Designing a minibinder for a Bacteroidota four helix bundle protein

This site on a four helix bundle protein from Bacteroidota poses a problem of mixed chemistry: a patch of oily side chains lies among positively charged arginines, and a binder has to accommodate both.

Target sequence: MENTGNRIVDISFEFALNVIKFTEMLEDQRIYRLADQLWRSGTSIGANIEEAQCAETRLDFIHKLKIAAKECEETSYWLKICRRHERYPFDESLWQQNEEIKRILSAIIGTSRRRLNNRNRKQ

Starting binder, 63 residues: SPMTEEELEEELARLRARAARLAARKGREGEFELIEKLLGHEESVEDAIEDARAFLEVLRESR

Predicted complex (target, then binder):
Amino acid sequence: MENTGNRIVDISFEFALNVIKFTEMLEDQRIYRLADQLWRSGTSIGANIEEAQCAETRLDFIHKLKIAAKECEETSYWLKICRRHERYPFDESLWQQNEEIKRILSAIIGTSRRRLNNRNRKQ
Amino acid sequence: SPMTEEELEEELARLRARAARLAARKGREGEFELIEKLLGHEESVEDAIEDARAFLEVLRESR
Repeated sequence: MENTGNRIVDISFEFALNVIKFTEMLEDQRIYRLADQLWRSGTSIGANIEEAQCAETRLDFIHKLKIAAKECEETSYWLKICRRHERYPFDESLWQQNEEIKRILSAIIGTSRRRLNNRNRKQ
Repeated sequence: SPMTEEELEEELARLRARAARLAARKGREGEFELIEKLLGHEESVEDAIEDARAFLEVLRESR
């Protein structure tokens, strides 16, 4: 596999394409306001992860990934609305993809927090 | 006495290998791959060792 070491970039890009496809379906059903919100939050995840690849510092890298994680949480919110609304379609695959990205981002954010805690305990 | 550069690099390599194996056992290869990029932003091998150790703790504590 030629993209070894770029799993988060690949899955977040594929997720963005799947979000766009799903929001086109929402627009076909005239569900415009949700489609707009989901389109923005869902595609922003990958955009911020791409920006992280260009980071010059550890702080910048973590910052961009934290922004992506926040977009994952907003995306979850819109998808939960789709799940609960009587007239809106829900895409289980899209939900699972967002959850995977959230888990990956949570691990690096948790690593950063754990490292800081370990340093503080040694002082 | 303090570890040499070579000893530090060997320690980091060992920690990375452990992290890779544990992540693979838990189906969390994507997390390991992202941590590898974080290690590339470290100013020193000692800092990278600290991140690698912290990641191993995260892998052991999570489901």

Every structure and binding outcome here comes from computation, and none has been measured. Each candidate carries substitutions in the template, the best binder so far, and is compared with it. The template changes only where stated.

1. Does p.His41Lys weaken or strengthen association with the target? Prediction: it strengthens it, and becomes the template. In binder helix 2, His41 rests against target Ala55, Thr57, Arg58 and Phe61. Lysine gives up the Arg58 contact but hydrogen-bonds to the Ala55 backbone, which may more than repay the loss.

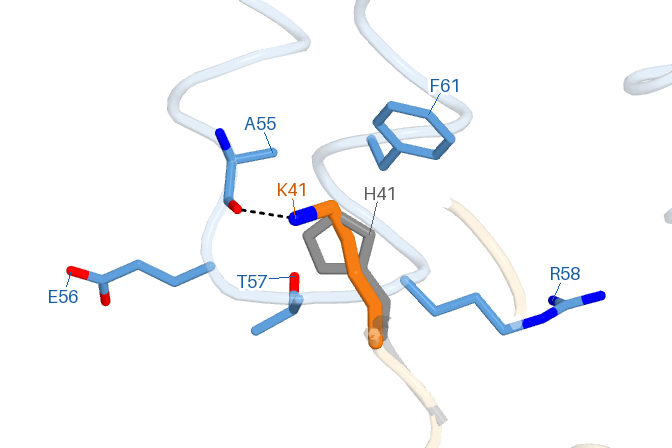
The p.His41Lys site, with the old side chain gray, the new one orange and target residues, including Ala55 and Phe61, blue. Here and below, any dashes link polar atoms that lie close in one sampled model; only those that persist from model to model count as bonds in the text.

2. Where does p.Arg28His land relative to the template? Prediction: far below it. Binder Arg28 sits in a loop with no lasting target contact, yet the candidate cannot be placed reliably on the target. The contacts do not explain this.

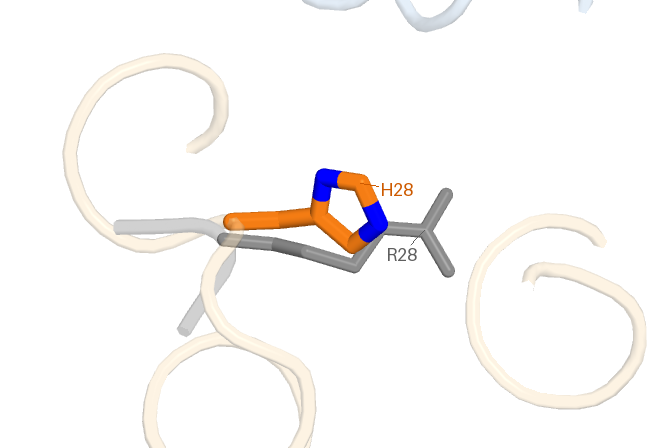
The p.Arg28His candidate overlaid on the template's pose, with no target residue near enough to draw.

3. How does p.Glu11Leu + p.Leu34Ala + p.Glu42Ala stack up against the template on binding? Prediction: far behind it. In helix 2, binder Leu34 meets target Phe61, Leu65, Ile104 and Ile108, whereas alanine reaches only Ile108. Binder loop position 42 loses its salt bridges to target Arg58 and Arg115, while position 11 in helix 1 stays out of the interface. Lost oily packing and lost charge pairing could both contribute.

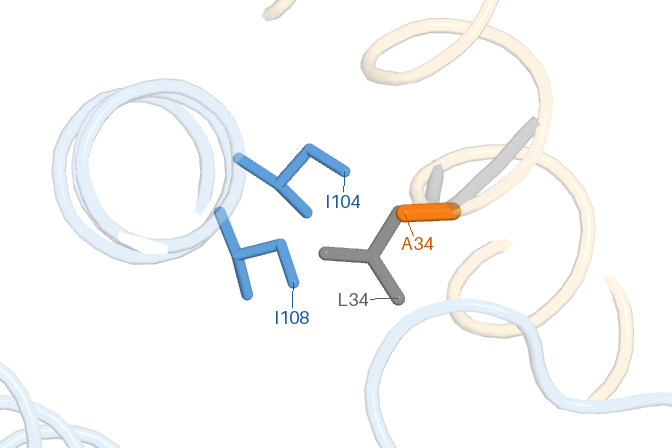
The p.Leu34Ala site near target Ile104 and Ile108, with the template overlaid on the new pose.

4. Does p.Glu42His + p.Asp51His + p.Glu57Asp weaken or strengthen association? Prediction: it weakens it greatly. In the template, binder Glu42 and Asp51 pair with target Arg58 and Arg115, and binder Glu57 with target Arg114. The candidate has no dependable bound arrangement, plausibly because two acids become largely neutral histidines and the third shortens.

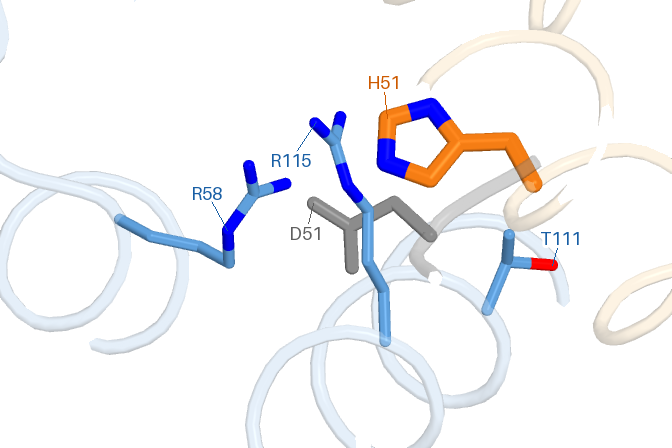
The p.Asp51His site with target Arg58, Thr111 and Arg115.

5. Where does p.Glu31Trp + p.Glu33Asp + p.Lys41Phe land relative to the template? Prediction: below it. Along binder helix 2, Trp31 still touches target Ile104 and Ala107, Asp33 adds a salt bridge to target Arg7 but loses packing there, and Phe41 trades a hydrogen bond for broader contact. Binder Leu38 also slips off target Ile108. No single substitution can be blamed from this result.

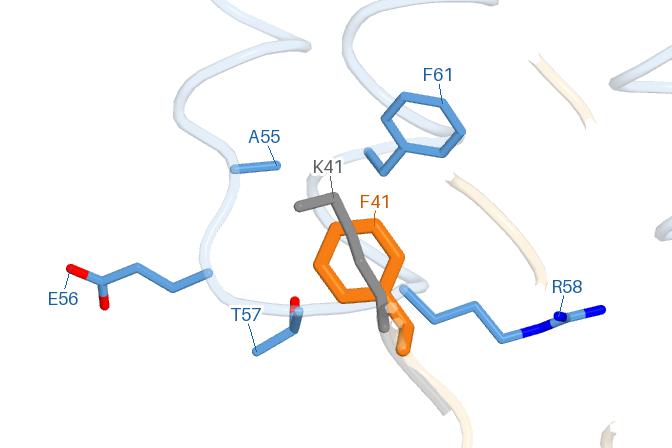
The p.Lys41Phe site with target Ala55 through Arg58 and Phe61.

6. How does p.Glu50Ala stack up against the template on binding? Prediction: behind it. In helix 3, binder Glu50 forms salt bridges with target Arg115 and Arg119. Alanine still touches Arg115 but pairs with neither, suggesting that the charge is useful here.

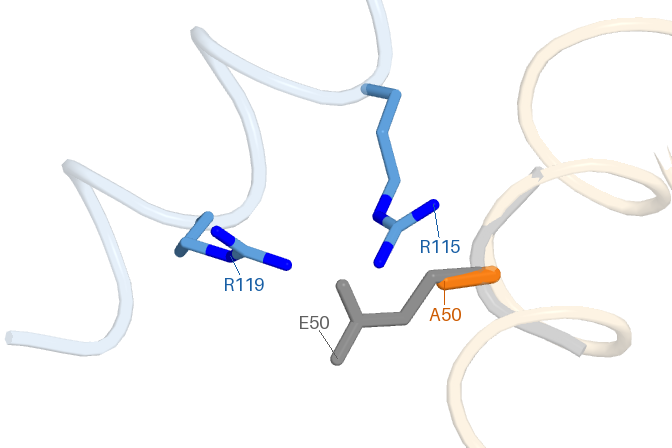
The p.Glu50Ala site with target Arg115 and Arg119.

7. Does p.Ile35Val + p.Leu38Tyr + p.Asp47Trp weaken or strengthen association? Prediction: it weakens it sharply. In the template, binder Ile35 touches target Ile108 and Thr111, binder Leu38 nestles among target Arg58, Phe61, Ile62 and Ile108, and binder Asp47 pairs with target Arg115 and Arg119. No trustworthy complex emerges for the candidate, so crowding by tyrosine and loss of the acid are only possible causes.

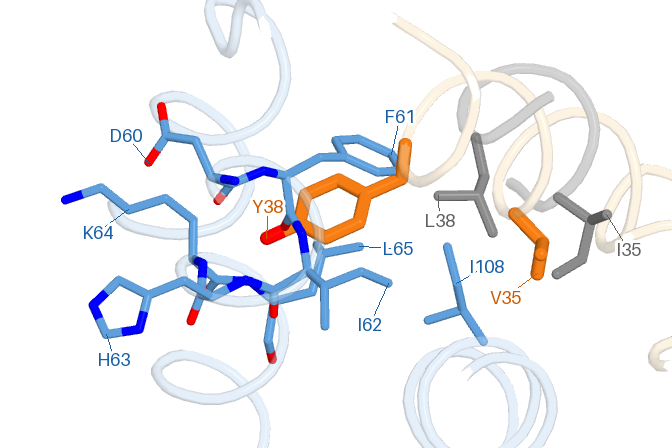
The p.Leu38Tyr + p.Ile35Val substitutions overlaid on the template's pose, near target Phe61, Ile62, Leu65 and Ile108.

8. Where does p.Val58Glu land relative to the template? Prediction: far below it. In helix 3, binder Val58 only grazes target Ala107, Gly110 and Thr111. With glutamate the binder's placement becomes uncertain, perhaps because these uncharged neighbors offer little compensation for stripping water from an acid.

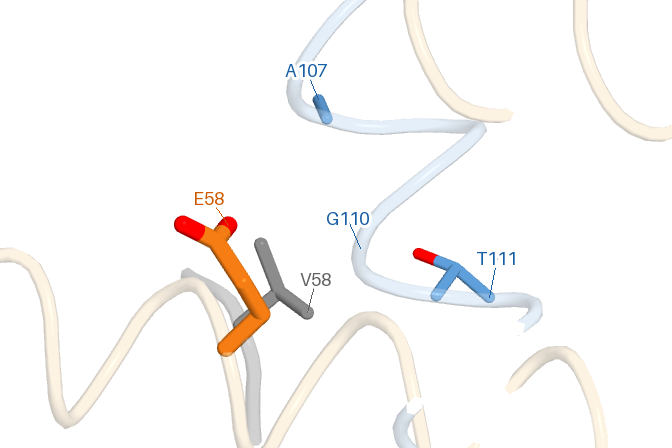
The p.Val58Glu candidate overlaid on the template's pose, near target Ala107, Gly110 and Thr111.

9. How does p.Asp51His alone stack up against the template on binding? Prediction: far behind it. From helix 3, binder Asp51 bridges target Arg58 and Arg115. Histidine lies against Arg115 and hydrogen-bonds to it, but this apparently cannot replace a negative charge shared between the arginines.

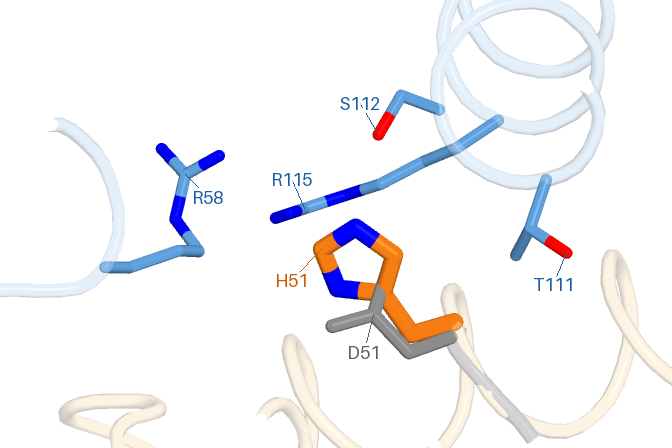
The p.Asp51His site with target Arg58, Thr111, Ser112 and Arg115.

10. Does p.Glu33Asn weaken or strengthen association? Prediction: it weakens it greatly. Binder Glu33, in helix 2, lies against target Asn6 and Arg7 and hydrogen-bonds to the Arg7 backbone. The shorter, neutral asparagine merely brushes target Gly5 and Arg7, probably releasing this edge of the interface.

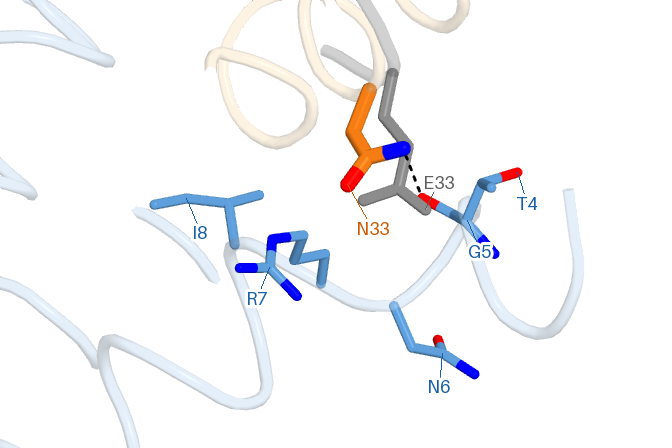
The p.Glu33Asn site with target Thr4 through Ile8.

11. Where does p.Asp51Leu land relative to the template? Prediction: far below it. Leucine resembles aspartate in shape but cannot form its salt bridges to target Arg58 and Arg115, and no convincing complex results. Together with the histidine candidate, this points to a need for negative charge.

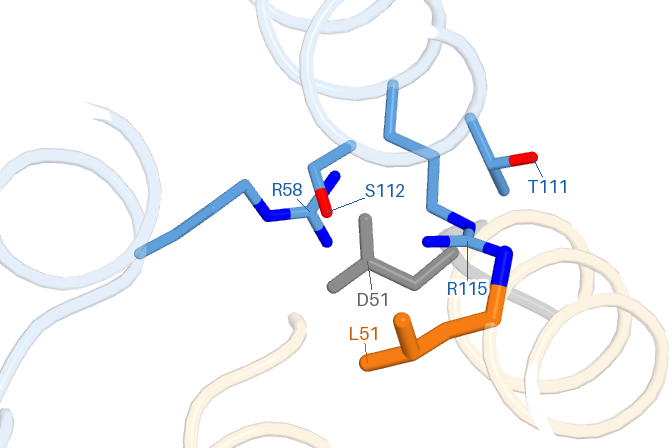
The p.Asp51Leu site with target Arg58, Thr111, Ser112 and Arg115.

12. How does p.Glu57Asp alone stack up against the template on binding? Prediction: behind it. In helix 3, binder Glu57 makes a salt bridge to target Arg114 and a hydrogen bond to target Asn118. Aspartate still touches Arg114 but loses both bonds. It has the same charge and is one carbon shorter, so reach seems to matter.

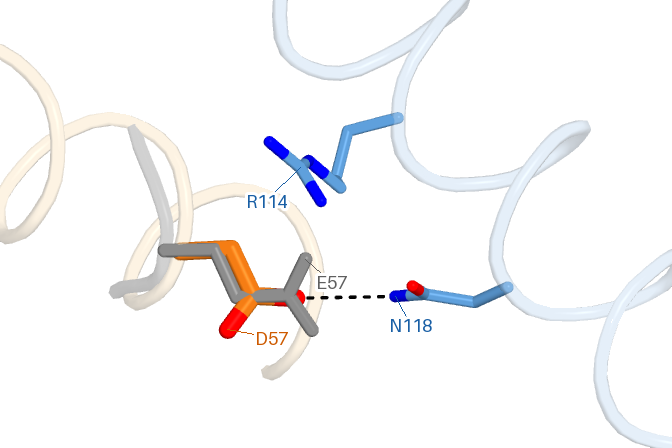
The p.Glu57Asp site with target Arg114 and Asn118.

13. Does p.Lys41Phe alone weaken or strengthen association? Prediction: it strengthens it, and becomes the template. The hydrogen bond to target Ala55 disappears, but the ring keeps contact with target Ala55, Thr57 and Phe61 and adds Glu56 and Arg58. Broader coverage plausibly outweighs the lost bond. Elsewhere, target Arg103 gains a salt bridge with binder Glu31 and meets the like-charged binder Arg28. Candidate 5's setback therefore seems to involve its other substitutions.

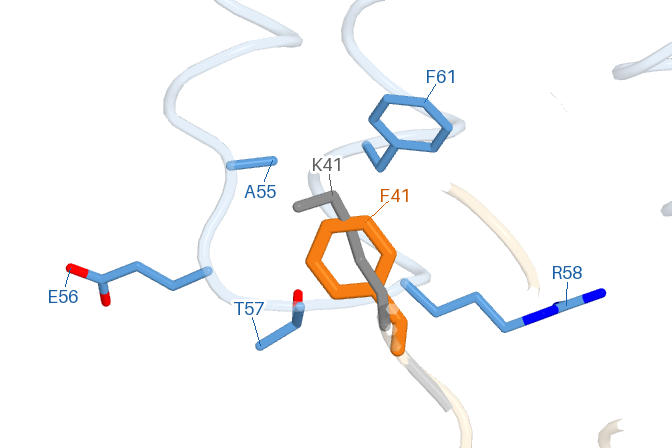
The p.Lys41Phe site with target Ala55, Glu56, Thr57, Arg58 and Phe61.

14. Where does p.Arg28His + p.Ile35Phe + p.Val58Ile land relative to the template? Prediction: above it, and all three substitutions carry forward. Binder His28 hydrogen-bonds to target Arg103, replacing a close approach of positive charges. Binder Ile58 extends valine's contact with target Ala107 to Gly110 and Arg114. Binder Phe35 only skims target Ile108 and loses Thr111, but binder Phe55 now meets that isoleucine. Binder Asp47 and Glu50 lose their salt bridges to target Arg115. Less repulsion and fuller packing may both help, though neither is isolated. Since p.Arg28His fares badly in candidate 2, its effect appears to depend on its surroundings.

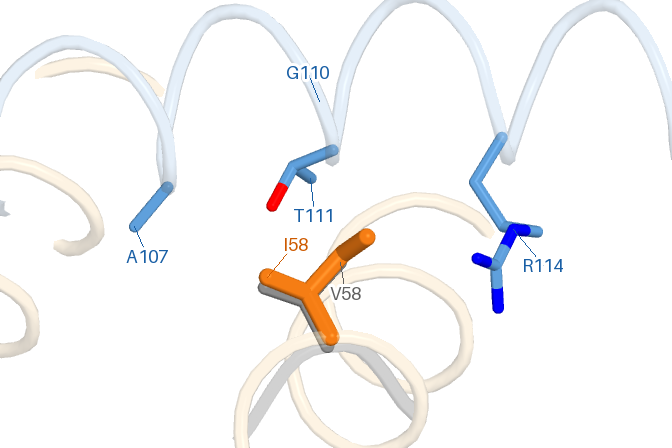
The p.Val58Ile site with target Ala107, Gly110, Thr111 and Arg114.

15. How does p.Gly27Ser stack up against the template on binding? Prediction: far behind it. Binder Gly27 hardly reaches target Arg103, yet serine leaves the bound arrangement unresolved. The contacts offer no explanation, although this loop may need a backbone shape that glycine adopts more easily.

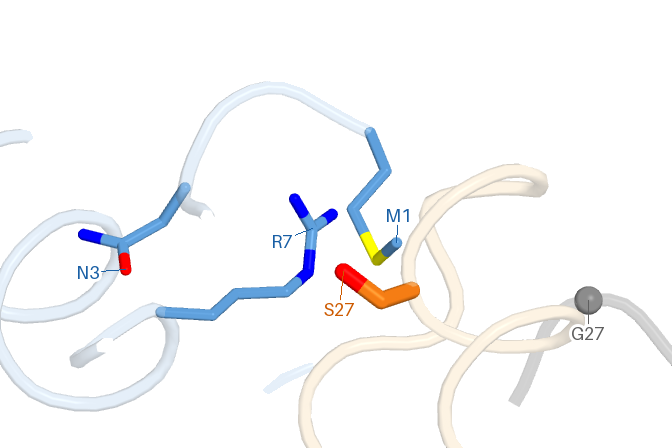
The p.Gly27Ser candidate overlaid on the template's pose, near target Met1, Asn3 and Arg7.

16. Does p.Glu33Asp + p.Glu50Asp + p.Ala54Glu weaken or strengthen association? Prediction: it weakens it. Binder Asp33 exchanges packing for a salt bridge at target Arg7, and binder Asp50 keeps the bridge to target Arg119. In helix 3, binder Glu54 retains alanine's contacts and adds a hydrogen bond to target Asn118, but nearby binder Glu57 loses its hold on target Arg114. That loss may outweigh the new bonds, though the substitutions' effects cannot be separated.

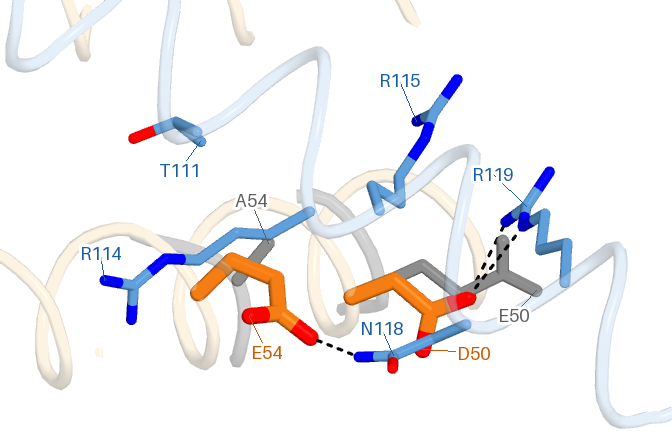
The p.Ala54Glu + p.Glu50Asp sites with target Arg114, Arg115, Asn118 and Arg119.

17. Where does p.Glu31Val land relative to the template? Prediction: below it. In helix 2, binder Glu31 pairs with target Arg103 and lies across Ile104 and Ala107. Valine keeps only the Ile104 contact, and binder His28 also parts from target Arg103. Glutamate probably suits this spot by offering both a carbon stem and a charged tip.

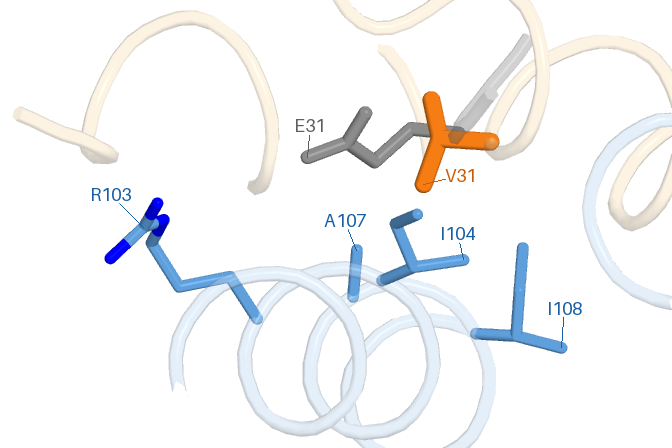
The p.Glu31Val site with target Arg103, Ile104, Ala107 and Ile108.

The best design overall is candidate 14, which differs from the start by p.Arg28His + p.Ile35Phe + p.His41Phe + p.Val58Ile. It is predicted to bind far better than the starting binder, with a confidently modelled interface.

Final sequence: SPMTEEELEEELARLRARAARLAARKGHEGEFELFEKLLGFEESVEDAIEDARAFLEILRESR

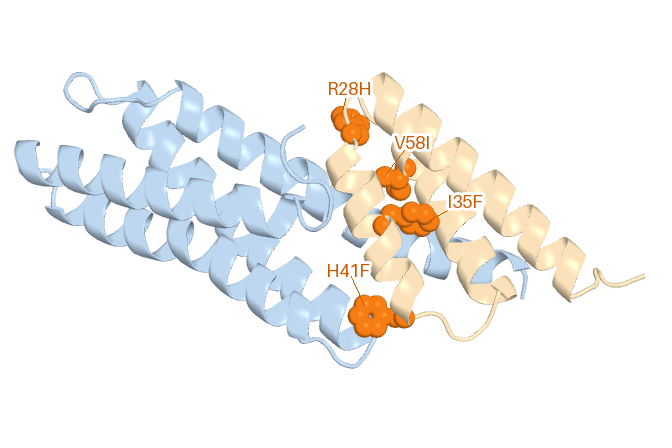
The final complex, with the target pale blue, the binder pale orange and side chains that differ from the start as orange spheres.

What does this target want from a binder? The predictions favor a hydrophobic center, with binder Leu34 and Leu38 covering the patch around target Phe61 and Ile108, and phenylalanine at binder position 41 spreading over the neighboring target loop. Binder His28, Phe35 and Ile58 are favored as a set, and the two leucines are likewise tested only in combinations.

Around that center, the predictions favor acids that reach the target's arginines: binder Glu42 and especially Asp51 for target Arg58 and Arg115, and binder Glu31, Glu50 and Glu57 for target Arg103, Arg119 and Arg114, respectively. Binder Glu33 is favored against the backbone of target Arg7. The predictions argue against neutralizing these acids, shortening binder Glu57, placing an acid at binder position 58 or replacing binder Gly27 with serine.